The target is an ATPase from Streptococcus, and the sequence shown may be one domain of it: MEKYLEKLDGHYLLQLTYTISSGPDQLWQLLTSSKGLALWFPQLSRQEHELVFSMPGFKECLAIQQEIKNQLFSFDWFGAVISFAFREEKGKTLVTFTEKSPNHFPNLERDLAGWVNQNRRLESYFKTGKMPEIMDSLMDCQEWVRQEIQKNC
The starting binder is a 68-residue minibinder: MSEKEELKKEVEKEFKEVIKELVELLKSGDYDREKIRELRAKVAGRIMNADDDIKKEVEEEIKKALKK

Structure prediction before any mutation:
């Protein structure tokens, strides 16, 4: 996985790039359906034009911004924008993940580290067939984000 | 205690603190929608930094705190 974090005017841009050894169909279904989300991010479910983040005591509707089957899936994330882009080449899929976060995004370092770790869990799932535990690589993800933010200060 | 065990305890403490703040705001009846969305965003980030045991414990604490 290639990782990139940059501070721009008004926002941070996190970009992650990795390849899975199959076409995009399985990853697309994992990201865009409630059944798929239950395996990877069970607090998220799919409605017609939105994702729903659910916990006891609250639900937050997260508008889907773009949806082009097997190519682009983007949605609101509490004021940040999450995007998954896919390009299929030679039976493999290049995944480009981005998060565009306002500078004042709540608990930004934990949020960025979380999205790095969620993508590491996806990459590993398509290599091994098993969804890794959150704690397996969380410390490494948090340390990387901390270092990159320090570089931009 | 291992580095993973120490991280797990730190994560659990941080998550419970955010949840306590959210529950107190929801119970107060003072609907500052911007503050509620901010706290919900913090919870969502903490979910990505918590294992299943921590998530289950926090969900049960929320259910207890909001039950009438």
């Amino acid at each position: 996985m290639e990782k990139y974090l940059e501070k721009l005017d008004g926002h941070y841009l996190l970009q992650l790039t990795y390849t899975i050894s199959s076409g995009p169909d399985q990853l697309w279904q994992l990201l865009t359906s409630s059944k798929g989300l239950a395996l990877w991010f069970p607090q998220l479910s799919r409605q017609e034009h939105e994702l729903v983040f659910s916990m006891p005591g609250f639900k937050e509707c997260l508008a889907i911004q773009q949806e082009i089957k097997n190519q682009l899936f983007s949605f609101d994330w509490f004021g940040a924008v999450i995007s998954f882009a896919f390009r299929e080449e030679k039976g493999k899929t290049l995944v480009t993940f981005t998060e565009k976060s306002p500078n004042h995004f709540p608990n930004l370092e934990r949020d960025l580290a979380g999205w790095v770790n969620q993508n590491r869990r996806l990459e590993s799932y398509f290599k091994t067939g098993k969804m890794p535990e959150i704690m397996d690589s969380l410390m490494d993800c948090q340390e990387w984000v901390r270092q990159e933010i320090q570089k931009n200060c | 205690m291992s580095e993973k065990e120490e991280l797990k305890k730190e994560v659990e403490k941080e998550f419970k603190e955010v949840i306590k703040e959210l529950v107190e705001l929801l119970k107060s009846g003072d609907y500052d929608r911007e503050k509620i969305r901010e706290l919900r965003a913090k919870v969502a980030g903490r979910i990505m930094n918590a294992d299943d045991d921590i998530k289950k414990e926090v969900e049960e604490e929320i259910k207890k705190a909001l039950k009438k």
The structures here are computed models, and every statement that a mutant binds better or worse rests on computed interface scores, not on experiment.

The first mutant carries A41→F. A41 sits on the binder's second helix, where its small side chain packs against target residues F78 and P106. The predicted effect is strongly negative, and the parent is kept. F41 still reaches F78 and P106 and adds F105 and D111, but elsewhere the binder's R46 and N49 stop packing on target R110, and M48 loses Q118. A likely reason is size: the large ring gains contacts locally while neighbouring ones are lost.

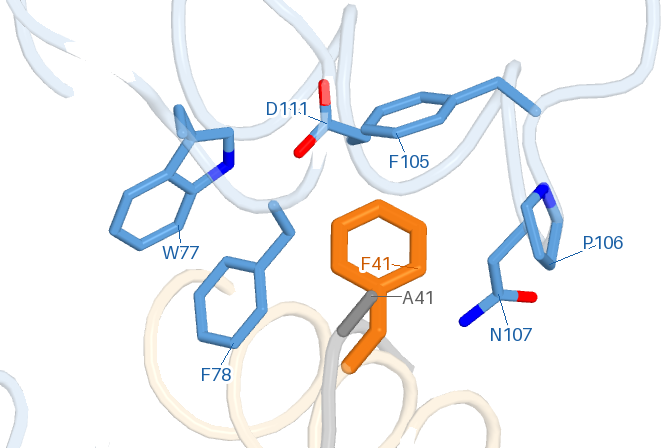
Close-up of A41→F with target residues W77, F78, F105, P106, N107 and D111; the old side chain is gray, the new one orange and the target's residues blue. The close-ups each come from a single predicted structure, whose polar contacts are dashed; the text goes by what most predictions agree on, which may be fewer bonds.

The next mutation is M48→W, further along the second helix. In the parent, M48 lies among target residues F41, W77, D111, G114, W115 and Q118, the broadest set of contacts of any binder side chain. The predicted effect is strongly negative, so M48 stays. The model gives no reliable placement for W48, so its contacts cannot be described. Tryptophan is bulkier and more rigid than methionine, which may make it hard to fit in so crowded a place.

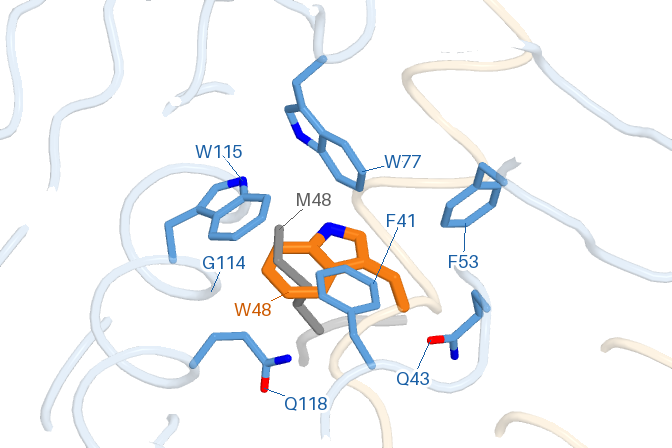
Close-up of M48→W with target residues F41, Q43, F53, W77, G114, W115 and Q118.

A50→Y falls in the loop between the second and third helices, where A50 makes only marginal contact with target I134. Again the predicted effect is strongly negative, and the parent does not change. Y50 gains little, touching I134 and M135 lightly. The neighbouring D51 picks up hydrogen bonds to the target backbone at I134 and M135, yet M48 loses W77 and N49 loses its hydrogen bond to the backbone of R110. The bulk of tyrosine probably costs more here than it returns.

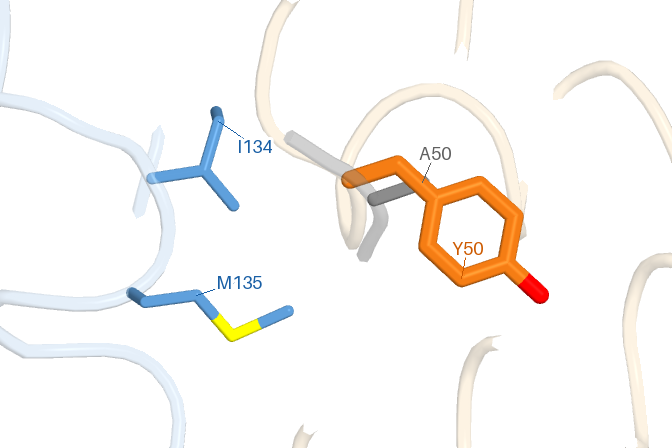
Close-up of A50→Y with target residues I134 and M135.

Three mutations come together in the next mutant: E14→D, A44→E and I62→L. On the first helix, E14 forms a salt bridge with target R110; on the second, A44 packs against F53, W77 and F78; on the third, I62 rests on P56. For the trio, the predicted effect is strongly negative, and none of it is carried forward. None of the three new side chains is placed with confidence. A charged glutamate facing three aromatic residues is a plausible problem, but this mutant cannot separate the three contributions.

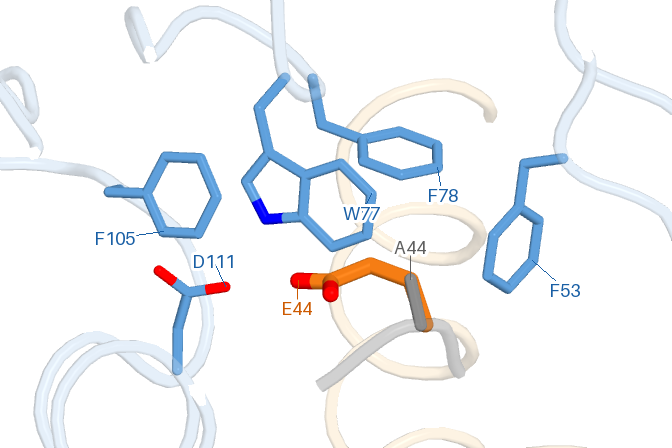
Close-up of A44→E with target residues F53, W77, F78, F105 and D111.

The next mutant combines E3→H, R37→M and E59→K. E3, on the first helix, packs on target M139. R37, on the second, makes salt bridges with E60 and D76 and packs on F78. E59, on the third, packs on P56. The predicted effect is strongly negative, and the parent stands. H3 and K59 keep the contacts of the residues they replace, whereas M37 holds no steady contact with the target. Methionine carries no charge to pair with E60 and D76, which may contribute, though the mutations are not tested apart.

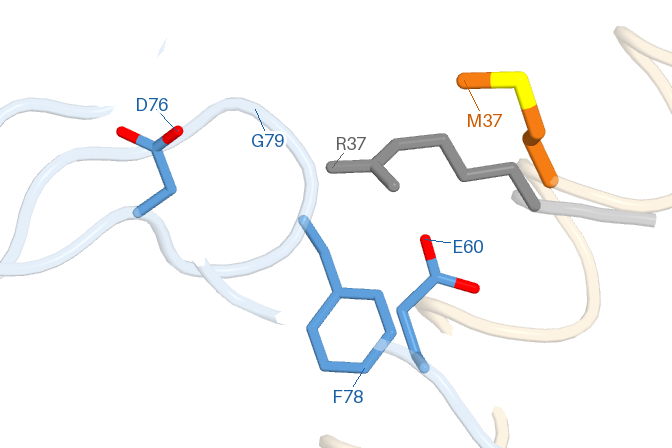
Close-up of R37→M with target residues E60, D76, F78 and G79.

D51→E lengthens an acidic side chain in the loop after the second helix, where D51 packs on target M135. The predicted effect is negative, though less severely so than for the mutants above, and D51 remains. E51 still packs on M135 and the charge is unchanged, so the contacts do not explain the result.

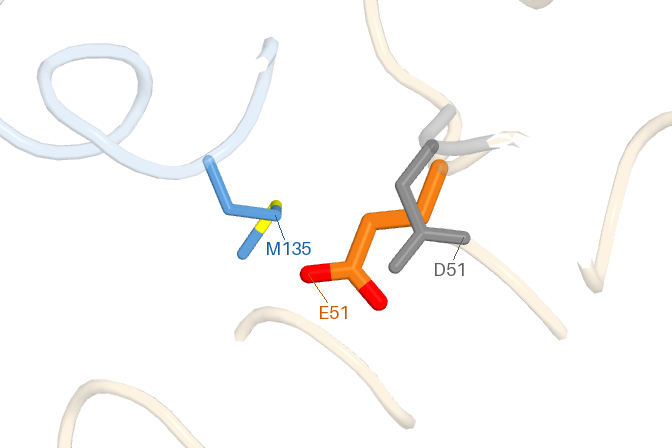
Close-up of D51→E with target residue M135.

F15→Y, D51→S and I54→M are made together. F15, on the first helix, only grazes target M55; D51 packs on M135; I54, on the third helix, has no steady target contact. Together, their predicted effect is strongly negative, leaving the parent as it was. Y15 and M54 behave much like the residues they replace, while S51 makes a weaker contact with M135. R37 also loses its salt bridge with D76, and R46 and N49 no longer pack on R110. Which mutation is responsible remains open.

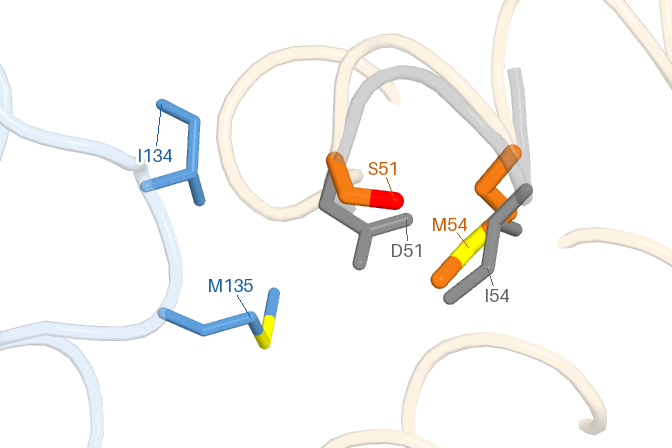
Close-up of D51→S and I54→M with target residues I134 and M135.

V43→L adds one carbon to a side chain on the second helix that packs on target M55 and F58. The predicted effect is strongly negative, and V43 is retained. L43 holds F58 but loses M55, and both R46 and N49 stop packing on R110. Both residues are hydrophobic, so the difference in size and shape is the likelier cause.

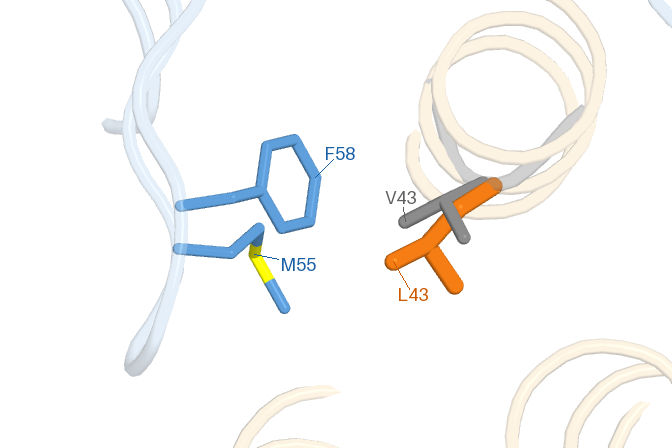
Close-up of V43→L with target residues M55 and F58.

A50→R returns to the loop position where alanine lightly touches target I134. This mutation, too, has a predicted effect that is strongly negative, and A50 stays. R50 has no dependable placement in the model. As with tyrosine at this position, a much larger side chain is the simplest suspect.

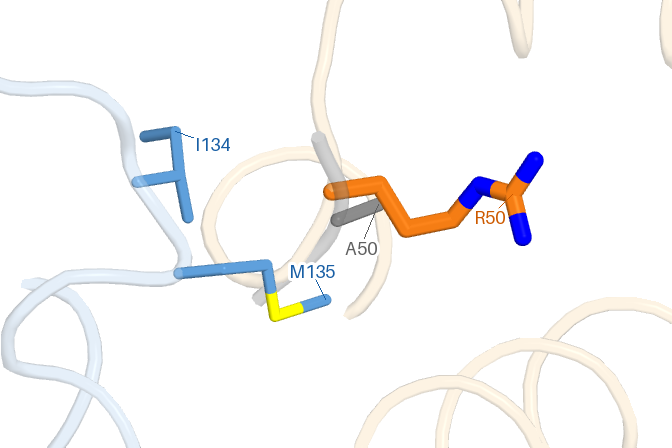
Close-up of A50→R with target residues I134 and M135.

The next mutant joins A44→I, A50→P and K55→P. A44 packs on target F53, W77 and F78; A50 lightly touches I134; K55, on the third helix, lightly touches Q43 and I134. The predicted effect is strongly negative, and the parent is unchanged. None of the new side chains is confidently placed. Proline restricts the backbone and can disturb a helix, a possible factor at position 55, but the combination does not show which change matters most.

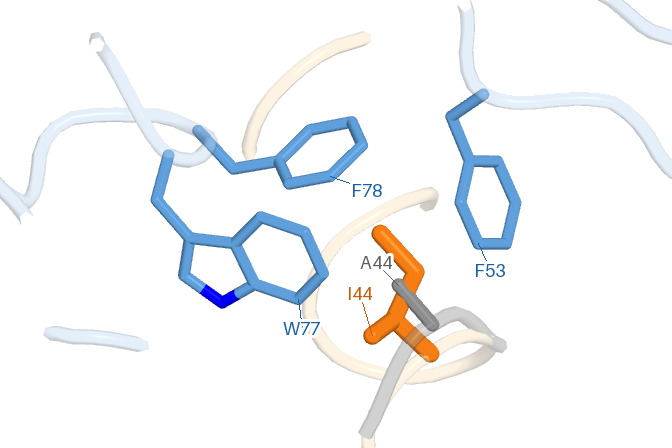
Close-up of A44→I with target residues F53, W77 and F78.

N49→L lies near the end of the second helix. N49 packs on target R110 and L138 and forms hydrogen bonds with the backbone of R110 and with Q142. The predicted effect is positive, and L49 is carried forward into the parent. L49 gives up both hydrogen bonds but still packs on R110 and L138. Nearby, D51 gains a hydrogen bond to the backbone of M135, while M48 loses W77. A hydrophobic side chain probably suits the contact with L138 better than a polar one.

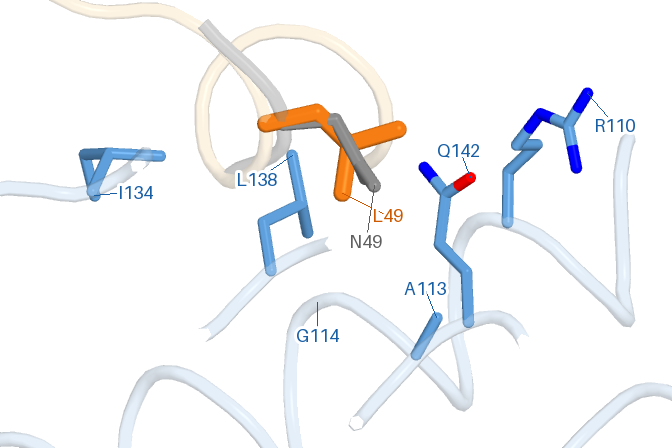
Close-up of N49→L with target residues R110, A113, G114, I134, L138 and Q142.

K4→E reverses a charge on the first helix. In the parent, which now has L49, K4 packs on target M135 and makes a salt bridge with D136. The predicted effect is strongly negative, so K4 stays. E4 packs on M139 instead, and the binder's L7 and V11 lose M135. New contacts appear elsewhere, including a hydrogen bond from the backbone of M48 to N117. The likely reason is charge: glutamate cannot form the salt bridge with acidic D136 and would tend to repel it.

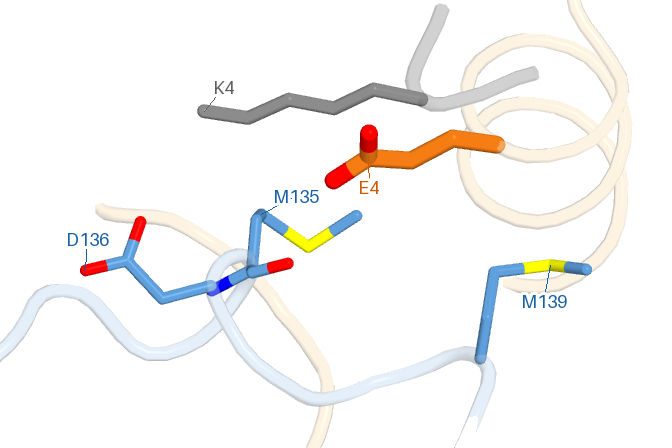
Close-up of K4→E with target residues M135, D136 and M139.

A44→I now appears alone. A44 still packs on target F53, W77 and F78. The predicted effect is strongly negative, and alanine is kept. I44 retains only F78; E10 loses a salt bridge with R110, and A41 and K42 lose contacts with F78 and P106 respectively. Isoleucine is hydrophobic, so its polarity is not the issue; its extra bulk probably is.

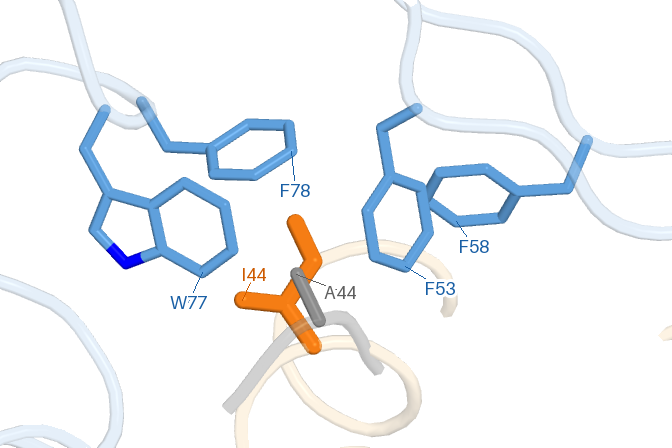
Close-up of A44→I with target residues F53, F58, W77 and F78.

The next mutant combines R40→I, I47→V and L66→F. R40, on the second helix, packs on target F58 and makes a salt bridge with E60; I47, on the same helix, packs on F41, Q43, F53 and M55; L66, on the third, barely reaches G57. The predicted effect is positive, and all three mutations join the parent. I40 packs on F53, F58, E60 and F78, V47 keeps Q43 and F53, and F66 packs on G57. The binder's F15 now packs on M55, and its I19 and L26 on F58. Greater hydrophobic contact with the target's aromatic residues may explain the gain, but the three contributions cannot be separated.

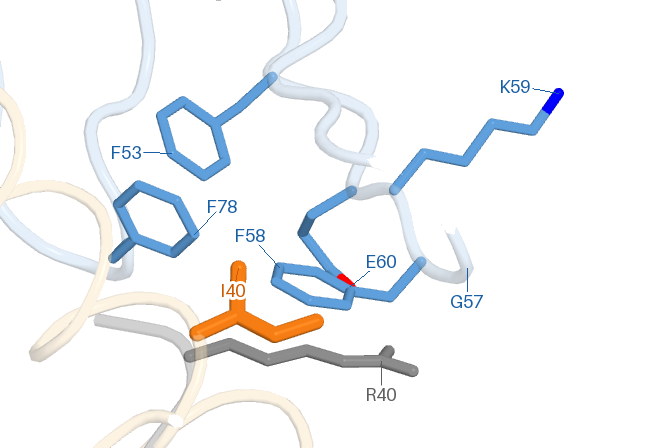
Close-up of R40→I with target residues F53, G57, F58, K59, E60 and F78.

V43→R places a long, charged side chain on the second helix, where V43 now packs on target F53 and F58. The predicted effect is strongly negative, and the parent keeps V43. R43 is not placed with confidence. A positive charge is a poor match for a contact made with two phenylalanines, and its length may add to the difficulty.

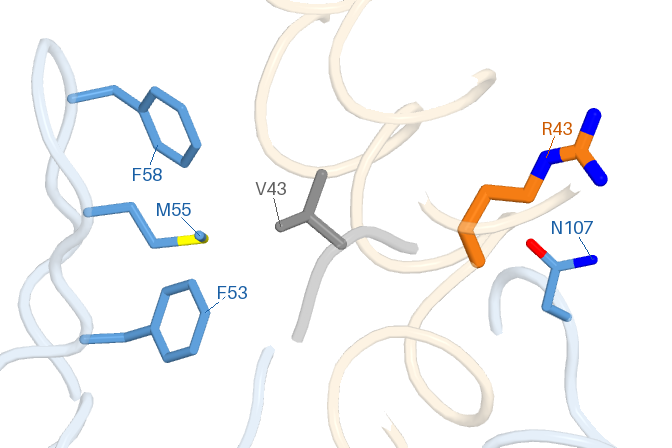
Close-up of V43→R, laid onto the earlier design's pose, with target residues F53, M55, F58 and N107.

I62→F enlarges a side chain on the third helix that packs on target P56 and F58. The predicted effect is negative, to a plain rather than a strong degree, and I62 remains. F62 keeps both contacts, but I19 and L26 lose F58, and I40 loses E60. The larger ring may disturb this shared packing around F58.

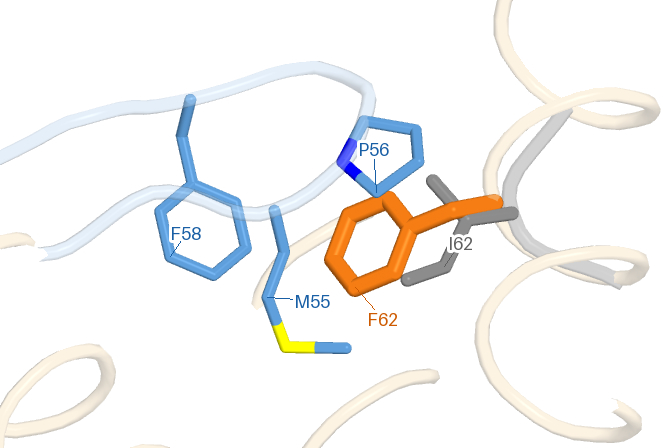
Close-up of I62→F with target residues M55, P56 and F58.

The same I62→F is then joined by E3→D and E6→K on the first helix. E3 packs on target M139, E6 has no steady target contact, and I62 packs on P56 and F58. The predicted effect is strongly negative, and the parent is unchanged. D3 keeps M139, K6 remains without steady contact, and F62 adds G57. Yet I19 and L26 again lose F58, and K4 loses its salt bridge with D136. The first-helix mutations may add to the harm, but their separate shares are unknown.

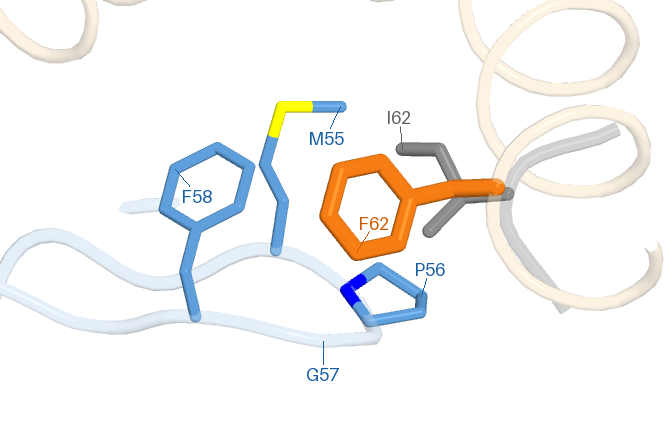
Close-up of I62→F with target residues M55, P56, G57 and F58.

The overall best design is therefore the parent carrying N49→L, R40→I, I47→V and L66→F, and relative to the starting binder its predicted effect is strongly positive: MSEKEELKKEVEKEFKEVIKELVELLKSGDYDREKIRELIAKVAGRVMLADDDIKKEVEEEIKKAFKK

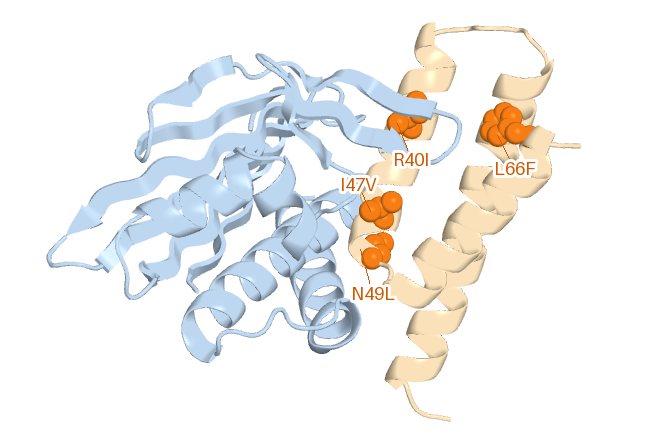
The whole final complex, with the target in pale blue, the binder in pale orange and the side chains that differ from the start as orange spheres.

For this target, the predictions favor a binder whose second helix carries most of the interface, with side chains closely matched in size. Positions 41 and 44 favor alanine beside F78 and its neighbours; position 43 favors valine, since both leucine and arginine do badly there; and position 48 favors methionine over tryptophan. At position 49, leucine is preferred to asparagine despite the lost hydrogen bonds. I40, V47 and F66 are favored as a group, with no individual credit established. On the first helix, a positive charge at position 4 suits D136. R37 pairs with E60 and D76 and looks worth keeping, though its replacement was tried only alongside other mutations. In the loop, the predictions favor a small residue at position 50 and aspartate at 51, the latter for reasons the contacts do not reveal. On the third helix, isoleucine at position 62 is preferred to phenylalanine. What to avoid, on this evidence, is added bulk where the helix already sits close to the target, charge facing the phenylalanines, and negative charge near D136. New contacts alone are a poor guide: several mutants gain some and are still predicted to bind worse.